A glutamate on one of the target's helices is ringed by binder side chains: two aromatics, an arginine, a leucine and a serine. The target is a stress responsive protein from Bacteroidota, and the binder is a 125-residue nanobody.

Target sequence: MVQHIVMWKLNDSLEGKNKETLGKELKSQLLLLKEKIKEIVTLEVGLNSAYPERNHDIVLVITFKNFADLDVYAKHPEHVKVVEFVRSITHSRSAVDYEY

Starting nanobody: QVQLQESGGGLVQAGGSLRLSCAASGRTFSIEVIGWFRKAPGKEREFVAAIGMDVDIPYYADSVKGRFAFSRDNAKNTVYLQMNSLKPEDTAVYYCVALPSGPGPGSTGRAYSYWGQGTQVTVSS

Predicted starting complex, target first:
């Protein structure tokens, strides 16, 4: 199994939407990927609830069968659309990918 | 558990309109996203439209944007898909889907979505 974990820091606003709204929009789009991309085994999304000064704002946790399926996900057209949105609303990204 | 019941499908001529309904029951308080997917013969399941329950902002597939309109009635736990300017390529079984926010009792990662039985939409030329 492969664990894919990504954390982001959200921008303060975009086009009149505040940070909280942007986070909920991203969460919805990320959750929908579970049904759009068959290679995803499990998917969880969390909005940060504590220590906003030191923590990231949102986390994505995905499992795949192997690194080949992670690569299919990374190149999937539906994932690419979400990446475009992420780039417009975030200023920091941290990630780990590991086999377990 | 969440149960989803679709209605409103049928046969319509190209350029026509239909309104699909999806009534949700059971543990509906846990739904984070609710929406529509469709499956045509010989094609993979395709996303159509969805709404995030907390922000009330609809999302559409490019192929239906401007023609389909998503709405909901929170008092009835019901979502609607108004389908206008229908084309033969819109022919499919339309499924309502609900995605809970986090782990519920007995949840598994793969089975963490609820699907309706589907309603057939057929668009003739």
């Amino acid at each position: 199994m492969v664990q894919h974990i990504v954390m982001w820091k959200l921008n303060d606003s975009l086009e009149g939407k505040n940070k909280e709204t942007l986070g909920k929009e991203l969460k919805s789009q990320l959750l929908l990927l579970k049904e759009k991309i068959k290679e995803i085994v499990t998917l969880e999304v969390g909005l940060n609830s504590a220590y906003p000064e030191r923590n990231h704002d949102i986390v994505l946790v995905i499992t795949f069968k192997n690194f080949a399926d992670l690569d299919v996900y990374a190149k999937h057209p539906e994932h690419v659309k979400v990446v475009e949105f992420v780039r417009s609303i975030t200023h920091s990204r941290s990630a780990v990918d590991y086999e377990y | 558990q969440v149960q989803l019941q679709e209605s409103g499908g049928g046969l319509v001529q190209a350029g026509g309109s239909l309104r699909l309904s999806c009534a949700a029951s059971g543990r509906t308080f846990s739904i984070e996203v609710i929406g529509w997917f469709r499956k045509a013969p010989g094609k993979e399941r395709e996303f159509v439209a969805a709404i995030g329950m907390d922000v009330d902002i609809p999302y559409y597939a490019d192929s239906v944007k401007g023609r389909f309109a998503f709405s909901r009635d929170n008092a009835k736990n019901t979502v609607y898909l108004q389908m206008n300017s229908l084309k033969p390529e819109d022919t499919a079984v339309y499924y309502c889907v609900a995605l809970p926010s986090g782990p519920g009792p007995g949840s598994t990662g793969r089975a963490y979505s609820y699907w309706g039985q589907g309603t057939q939409v057929t668009v003739s030329s």

All structures here are computed, so every effect on binding is a prediction rather than a measurement. Numbering runs sequentially along each chain and follows no antibody scheme.

That glutamate is target E35, and its binder neighbors are F37, W115, R45, L99 and S113. Nearby, target L31 and L32 form a hydrophobic patch under binder V33, F47, A50 and L99. CDR2 lies along target K24 to Q29, while binder E32 and D62 form salt bridges with target K27 and K81, respectively. Each variant is built on the current lead, which at first is this starting design.

## Variant 1: position 113

If S113->T is made, binding to the target is likely to be far poorer. In the current lead, this CDR3 serine rests against target E35 and hydrogen-bonds to it. Threonine keeps the hydroxyl and adds only a methyl group, yet the binder can no longer be placed reliably on the target. The spot may be too cramped for a larger side chain, and serine stays.

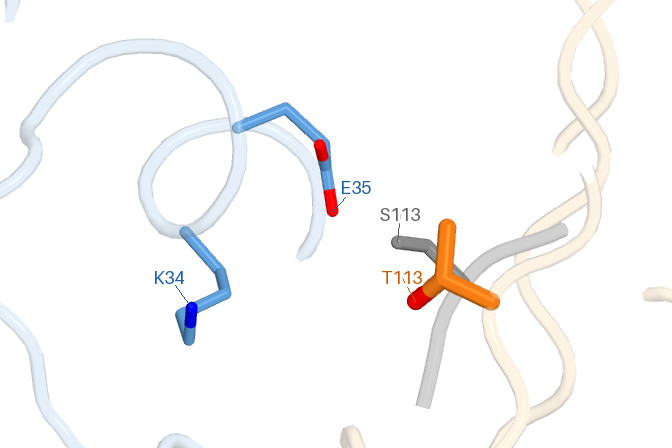
S113->T, with the old side chain in gray, the new one in orange, and target K34 and E35 in blue. Throughout, dashed lines are the polar contacts of just the one model drawn; only those that persist from model to model count as bonds in the text.

## Variant 2: positions 58 and 110

Here's what P58->T + R110->I does to this binder: it raises predicted affinity. Position 58 in CDR2 has no lasting contact before or after. In CDR3, R110 only grazes target T42, whereas I110 lies against target E44 on a strand. That packing may help, as might a backbone freed from proline, but the two effects cannot be separated. Both swaps are carried forward.

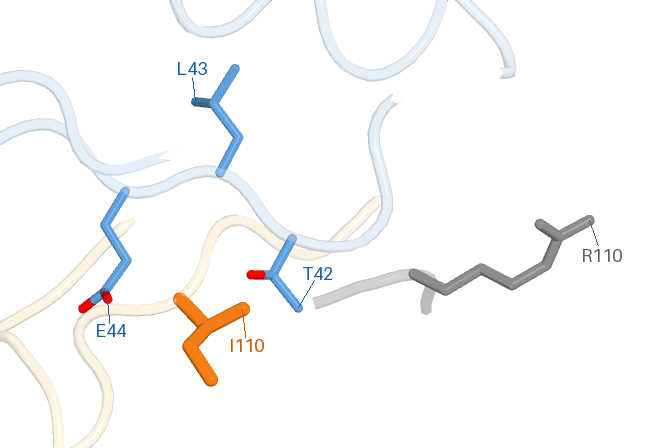
R110->I near target T42, L43 and E44, with the old binder laid onto the new pose.

## Variant 3: positions 32, 105 and 113

The predicted binding verdict on E32->D + P105->N + S113->R: much worsened. Beforehand, binder E32 touches target K27 and L31, P105 skims target E44, and S113 bonds to target E35. Afterward, no dependable bound arrangement emerges. Arginine might seem a natural partner for glutamate, but its bulk could crowd position 113. With three swaps at once, that is only a suspicion, and none is kept.

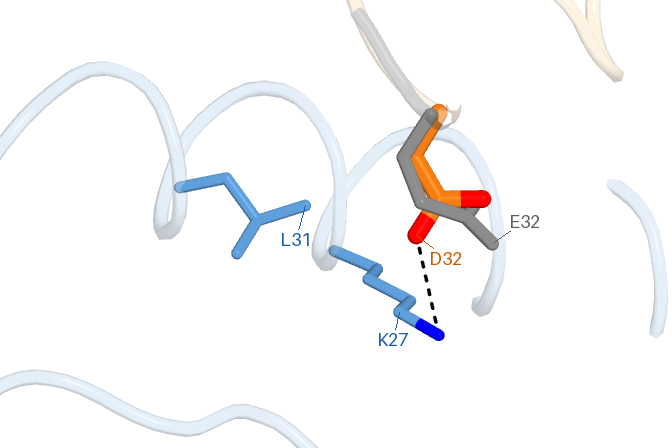
E32->D beside target K27 and L31.

## Variant 4: positions 32 and 59

Modeling E32->D + Y59->L against the target places it below the current lead. The shorter D32 keeps the salt bridge to target K27 and still touches target L31. Binder Y59 hydrogen-bonds to the backbone of target E25 and covers target S28, Q29 and L32, while leucine reaches only Q29. Losing the broad ring and its hydroxyl is a plausible cause, though neither swap is isolated. Both are dropped.

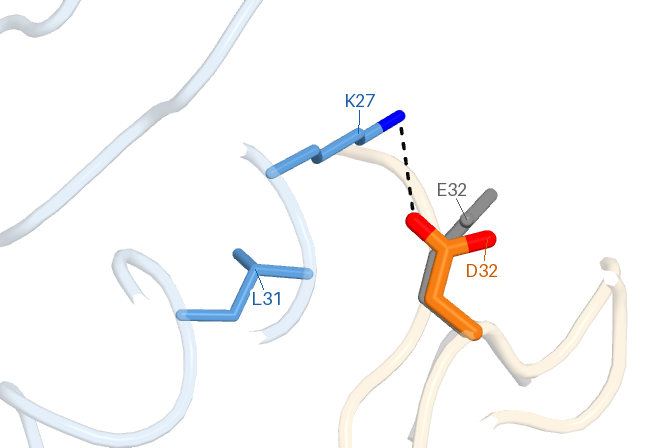
E32->D with target K27 and L31 alongside.

## Variant 5: positions 52, 54 and 59

Carrying G52->Q + D54->P + Y59->F, the binder is predicted to interact far more weakly than the current lead. The original CDR2 residues sit along the target helix: G52 close to S28, D54 on K24, and Y59 spanning E25 to L32. The new complex is too uncertain to read. Added bulk, a constrained backbone and a missing hydroxyl are all candidate causes, and the set is discarded.

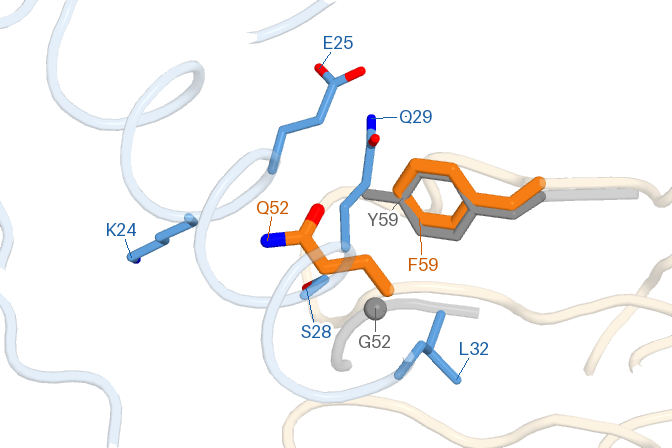
Y59->F and G52->Q along target K24, E25, S28, Q29 and L32.

## Variant 6: positions 33, 54 and 104

If V33->I + D54->S + G104->Y is made, binding is likely to be much poorer. Binder V33 nestles among target S28, L31 and L32, D54 leans on target K24, and G104 brushes target E44. The variant finds no convincing placement. Two swaps add volume near the target and the third removes a charge, so the cause is unresolved. The current lead stands.

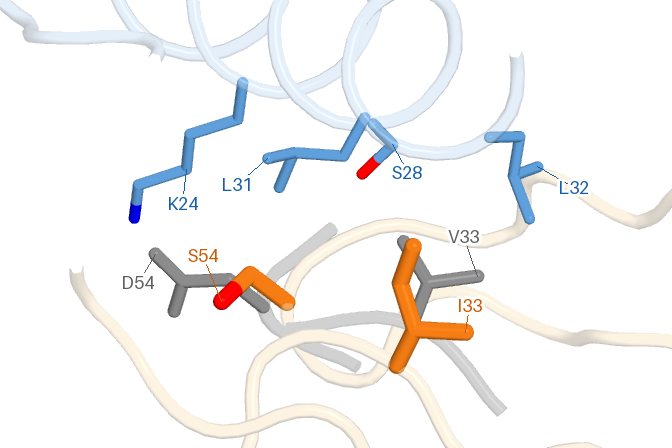
V33->I and D54->S near target K24, S28, L31 and L32.

## Variant 7: position 99

Here's what L99->I does: it raises computed affinity. This CDR3 side chain shifts its packing from target L31 to target L32. Isoleucine is the same size as leucine but branches nearer the backbone, which may suit the hydrophobic patch better. The gain comes even though binder E32 loses its salt bridge to target K27 and binder A111 leaves target L43. The swap joins the current lead.

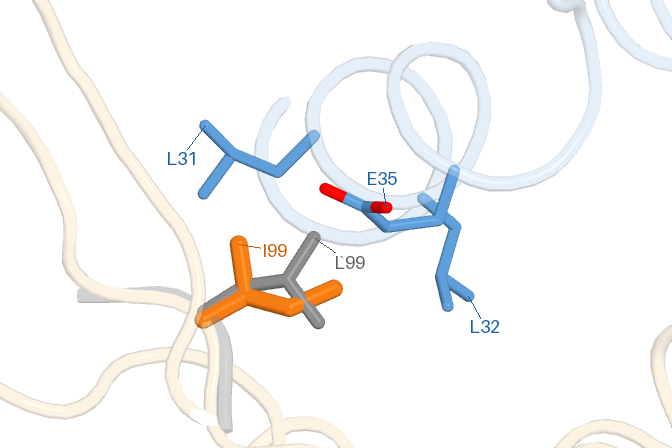
L99->I next to target L31, L32 and E35.

## Variant 8: position 59

The modeled verdict on Y59->R: binding worsens. Tyrosine here covers target S28 and Q29, while arginine, like leucine earlier, holds only Q29. Elsewhere, binder E32 regains its salt bridge, and binder F37 and T108 pick up target L32 and E44, but binder D62 loses its pairing with target K81. A flat ring probably fits this helix surface better than a flexible, charged chain. Y59 stays.

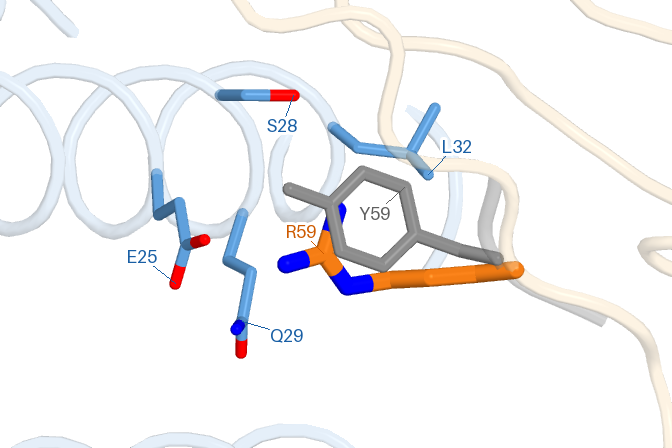
Y59->R facing target E25, S28, Q29 and L32.

## Variant 9: position 55

Modeling places V55->I about level with the current lead. Both side chains rest on target K24 and E25, so the extra carbon finds no new partner. The swap appears tolerated, but this variant is not adopted.

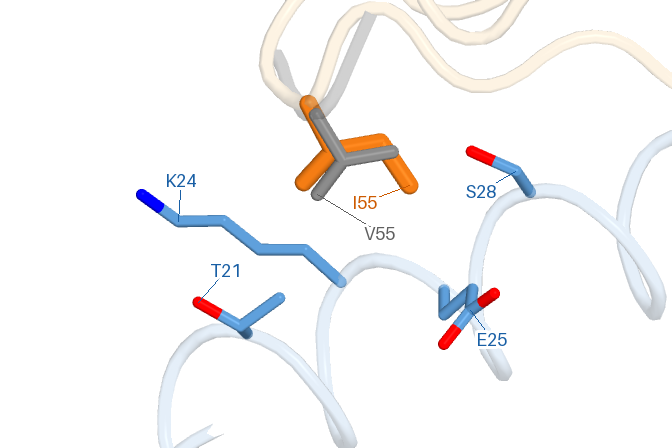
V55->I beside target T21, K24, E25 and S28.

## Variant 10: positions 33 and 52

Carrying V33->Q + G52->S, the binder is expected to hold the target more weakly than the current lead does. Both new residues hydrogen-bond to target S28, Q33 through that residue's backbone. However, position 33 gives up target L32, and binder E32 slips off target K27. Polar groups must shed water to bond at an interface, so the new bonds may not repay the lost hydrophobic packing. Neither swap is kept.

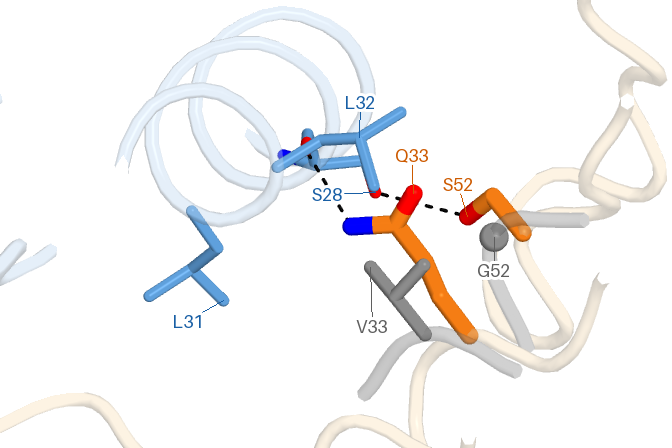
V33->Q and G52->S near target S28, L31 and L32.

## Variant 11: positions 32, 55 and 109

If E32->S + V55->A + G109->L is made, binding is likely to be poorer. S32 scarcely reaches target K27 and L31, where glutamate sat in close contact. A55 likewise only grazes target K24 and loses target E25. Position 109 has no regular partner either way. Trimming two contacting side chains plausibly thins the interface, although their shares are unknown. The current lead is unchanged.

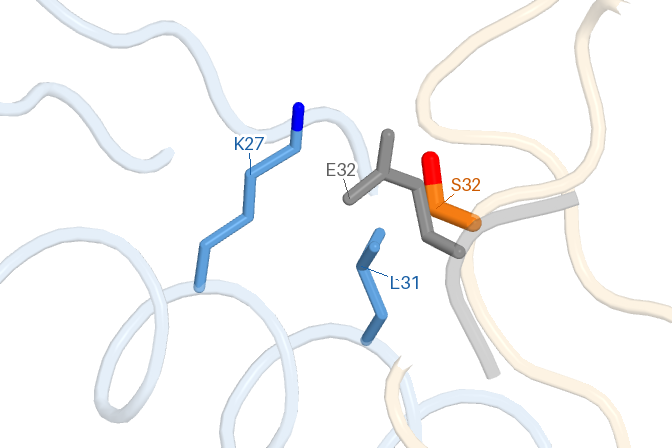
E32->S opposite target K27 and L31.

## Variant 12: positions 54, 59 and 101

Here's what D54->W + Y59->E + S101->F does: it sharply lowers predicted affinity. In the current lead, D54 meets target K24, Y59 meets target S28 and Q29, and S101 lightly touches target K27, L31 and V45. The variant yields no trustworthy complex. Two large aromatics may not fit, and a glutamate near target E25 could be repelled. All three swaps are set aside.

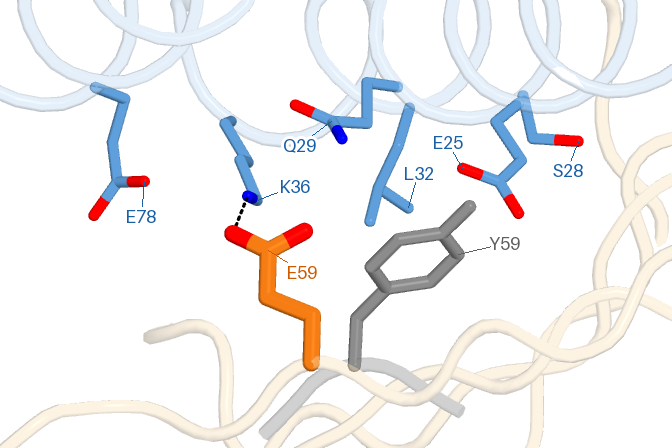
Y59->E with surrounding target residues, including E25, S28, Q29 and L32.

## Variant 13: positions 55, 100 and 102

The predicted binding verdict on V55->I + P100->T + G102->E: improved. I55 keeps target K24 and E25, T100 loses proline's faint touch on target L31, and position 102 stays out of steady contact. Farther along CDR3, binder A111 now settles on target L43 and forms a backbone-to-backbone hydrogen bond with it, while binder E32 loses packing against target K27.

Since V55->I alone made little difference, the CDR3 swaps probably contribute, perhaps by letting the loop meet the target strand. All three are carried forward.

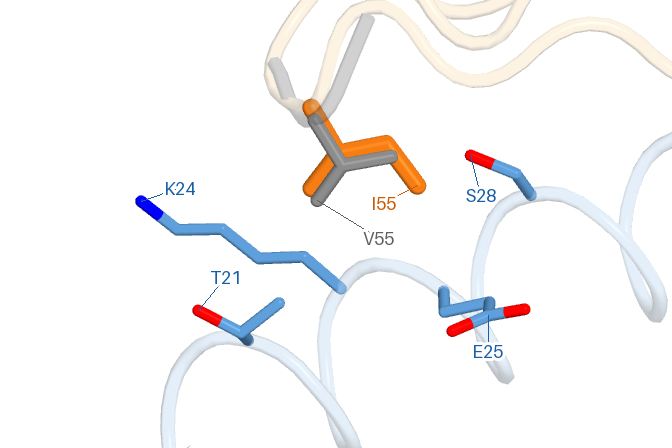
V55->I amid target T21, K24, E25 and S28.

## Variant 14: positions 50 and 99

Modeling puts A50->L + I99->M far below the current lead. L50 still touches target L32, and M99 extends beyond target L31 and L32 to K34 and E35. Binder F37 gains target L32, and binder W115 hydrogen-bonds to target E35.

Against that, binder V33 loses target L31, and salt bridges break between binder E44 and target K38 and between binder R45 and target E35. Overfilling the center may displace the charged pairs around it. The variant is dropped.

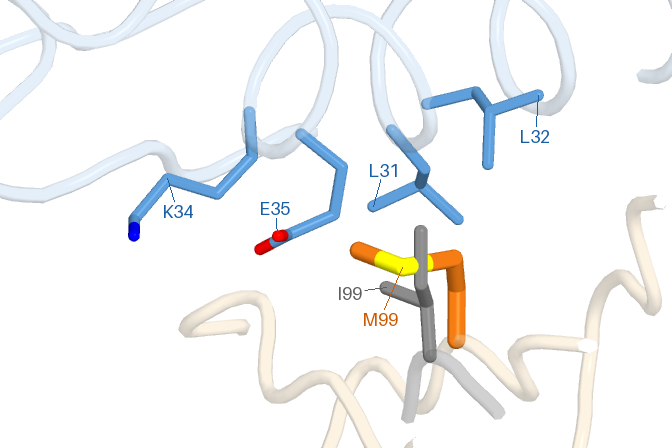
I99->M beside target L31, L32, K34 and E35.

## Variant 15: position 113

Carrying S113->N, the binder forms a far weaker predicted interaction than the current lead. Asparagine both touches and hydrogen-bonds to target E35, just as serine does, so the contacts do not explain the drop. Together with the threonine result, it suggests a need for serine's small size or exact geometry. S113 remains.

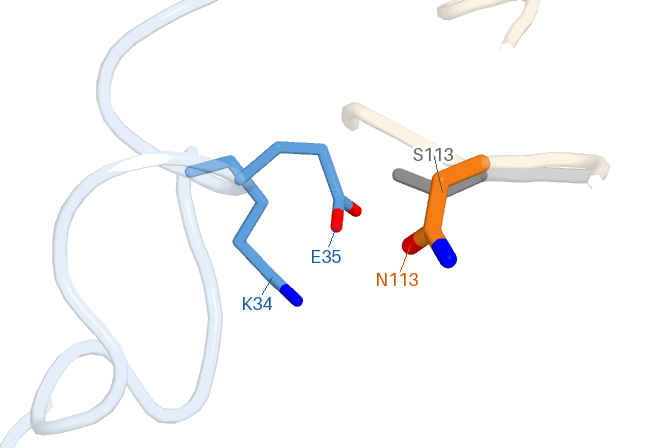
S113->N next to target K34 and E35.

## Variant 16: position 34

If I34->V is made, binding is likely to be comparable. Neither version of this CDR1 residue steadily engages the target. The salt bridge from binder E44 to target K38 disappears, which hints that this pair adds little by itself. The current lead keeps I34.

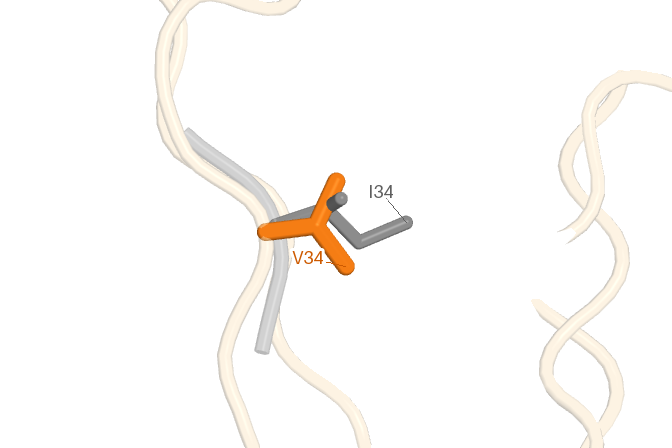
I34->V, with no target residue close enough to be drawn.

## Variant 17: positions 32, 57 and 107

Here's what E32->D + I57->W + S107->T does: it leaves predicted affinity about unchanged. D32 preserves the contacts with target K27 and L31, and position 107 has no steady partner. W57 spreads from target E25 onto S28 and Q29, but binder V33, E44 and D54 lose contacts with target L31, K38 and K24, respectively. Gains and losses may cancel, and the swaps are not adopted.

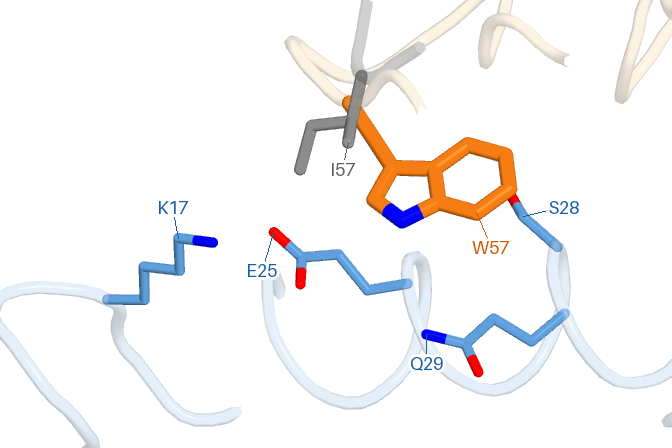
I57->W near target K17, E25, S28 and Q29.

## Variant 18: position 29

The computed binding verdict on F29->D: essentially steady. Trading an aromatic ring for an acid is a large chemical change, but this CDR1 position has no persistent target contact in either form, which probably explains the indifference. F29 is retained.

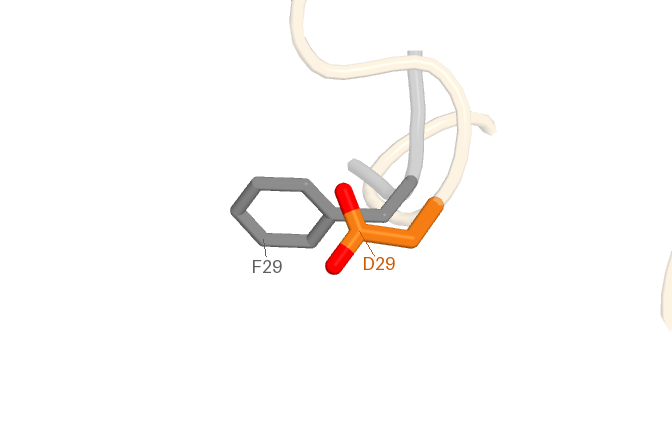
F29->D, with no target residue near enough to show.

## The final design

The best design is variant 13, which is predicted to bind far better than the start and has a confidently modeled interface. It carries V55->I + P58->T + L99->I + P100->T + G102->E + R110->I.

Final nanobody: QVQLQESGGGLVQAGGSLRLSCAASGRTFSIEVIGWFRKAPGKEREFVAAIGMDIDITYYADSVKGRFAFSRDNAKNTVYLQMNSLKPEDTAVYYCVAITSEPGPGSTGIAYSYWGQGTQVTVSS

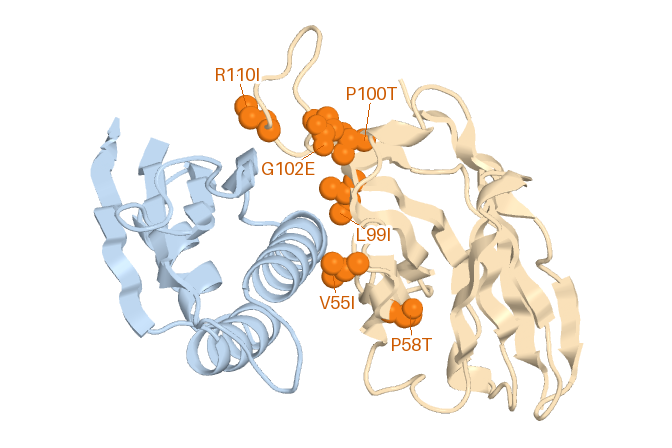
The whole final complex, with the target in pale blue, the binder in pale orange, and side chains that differ from the start as orange spheres.

## What this target wants

The predictions favor compact hydrophobic side chains over target L31 and L32: binder V33, A50 and especially I99, with F47 alongside. At target E35 they favor serine at binder position 113, surrounded by framework F37, R45 and W115, which were never varied.

Along the rest of the helix, they favor tyrosine at binder position 59 over target S28 and Q29, and valine or isoleucine at 55. The best model also pairs binder acids at 32, 54 and 62 with target K27, K24 and K81, and brings the backbone of binder A111 against target L43. Swaps with no direct contact may help shape that CDR3 approach.

The changes to avoid are enlarging S113 and replacing Y59. Evidence from combined swaps also argues against crowding the leucine patch, putting polar groups on it, or trimming positions 32 and 55 to very small residues. In these models, close fit appears to matter more than additional contacts.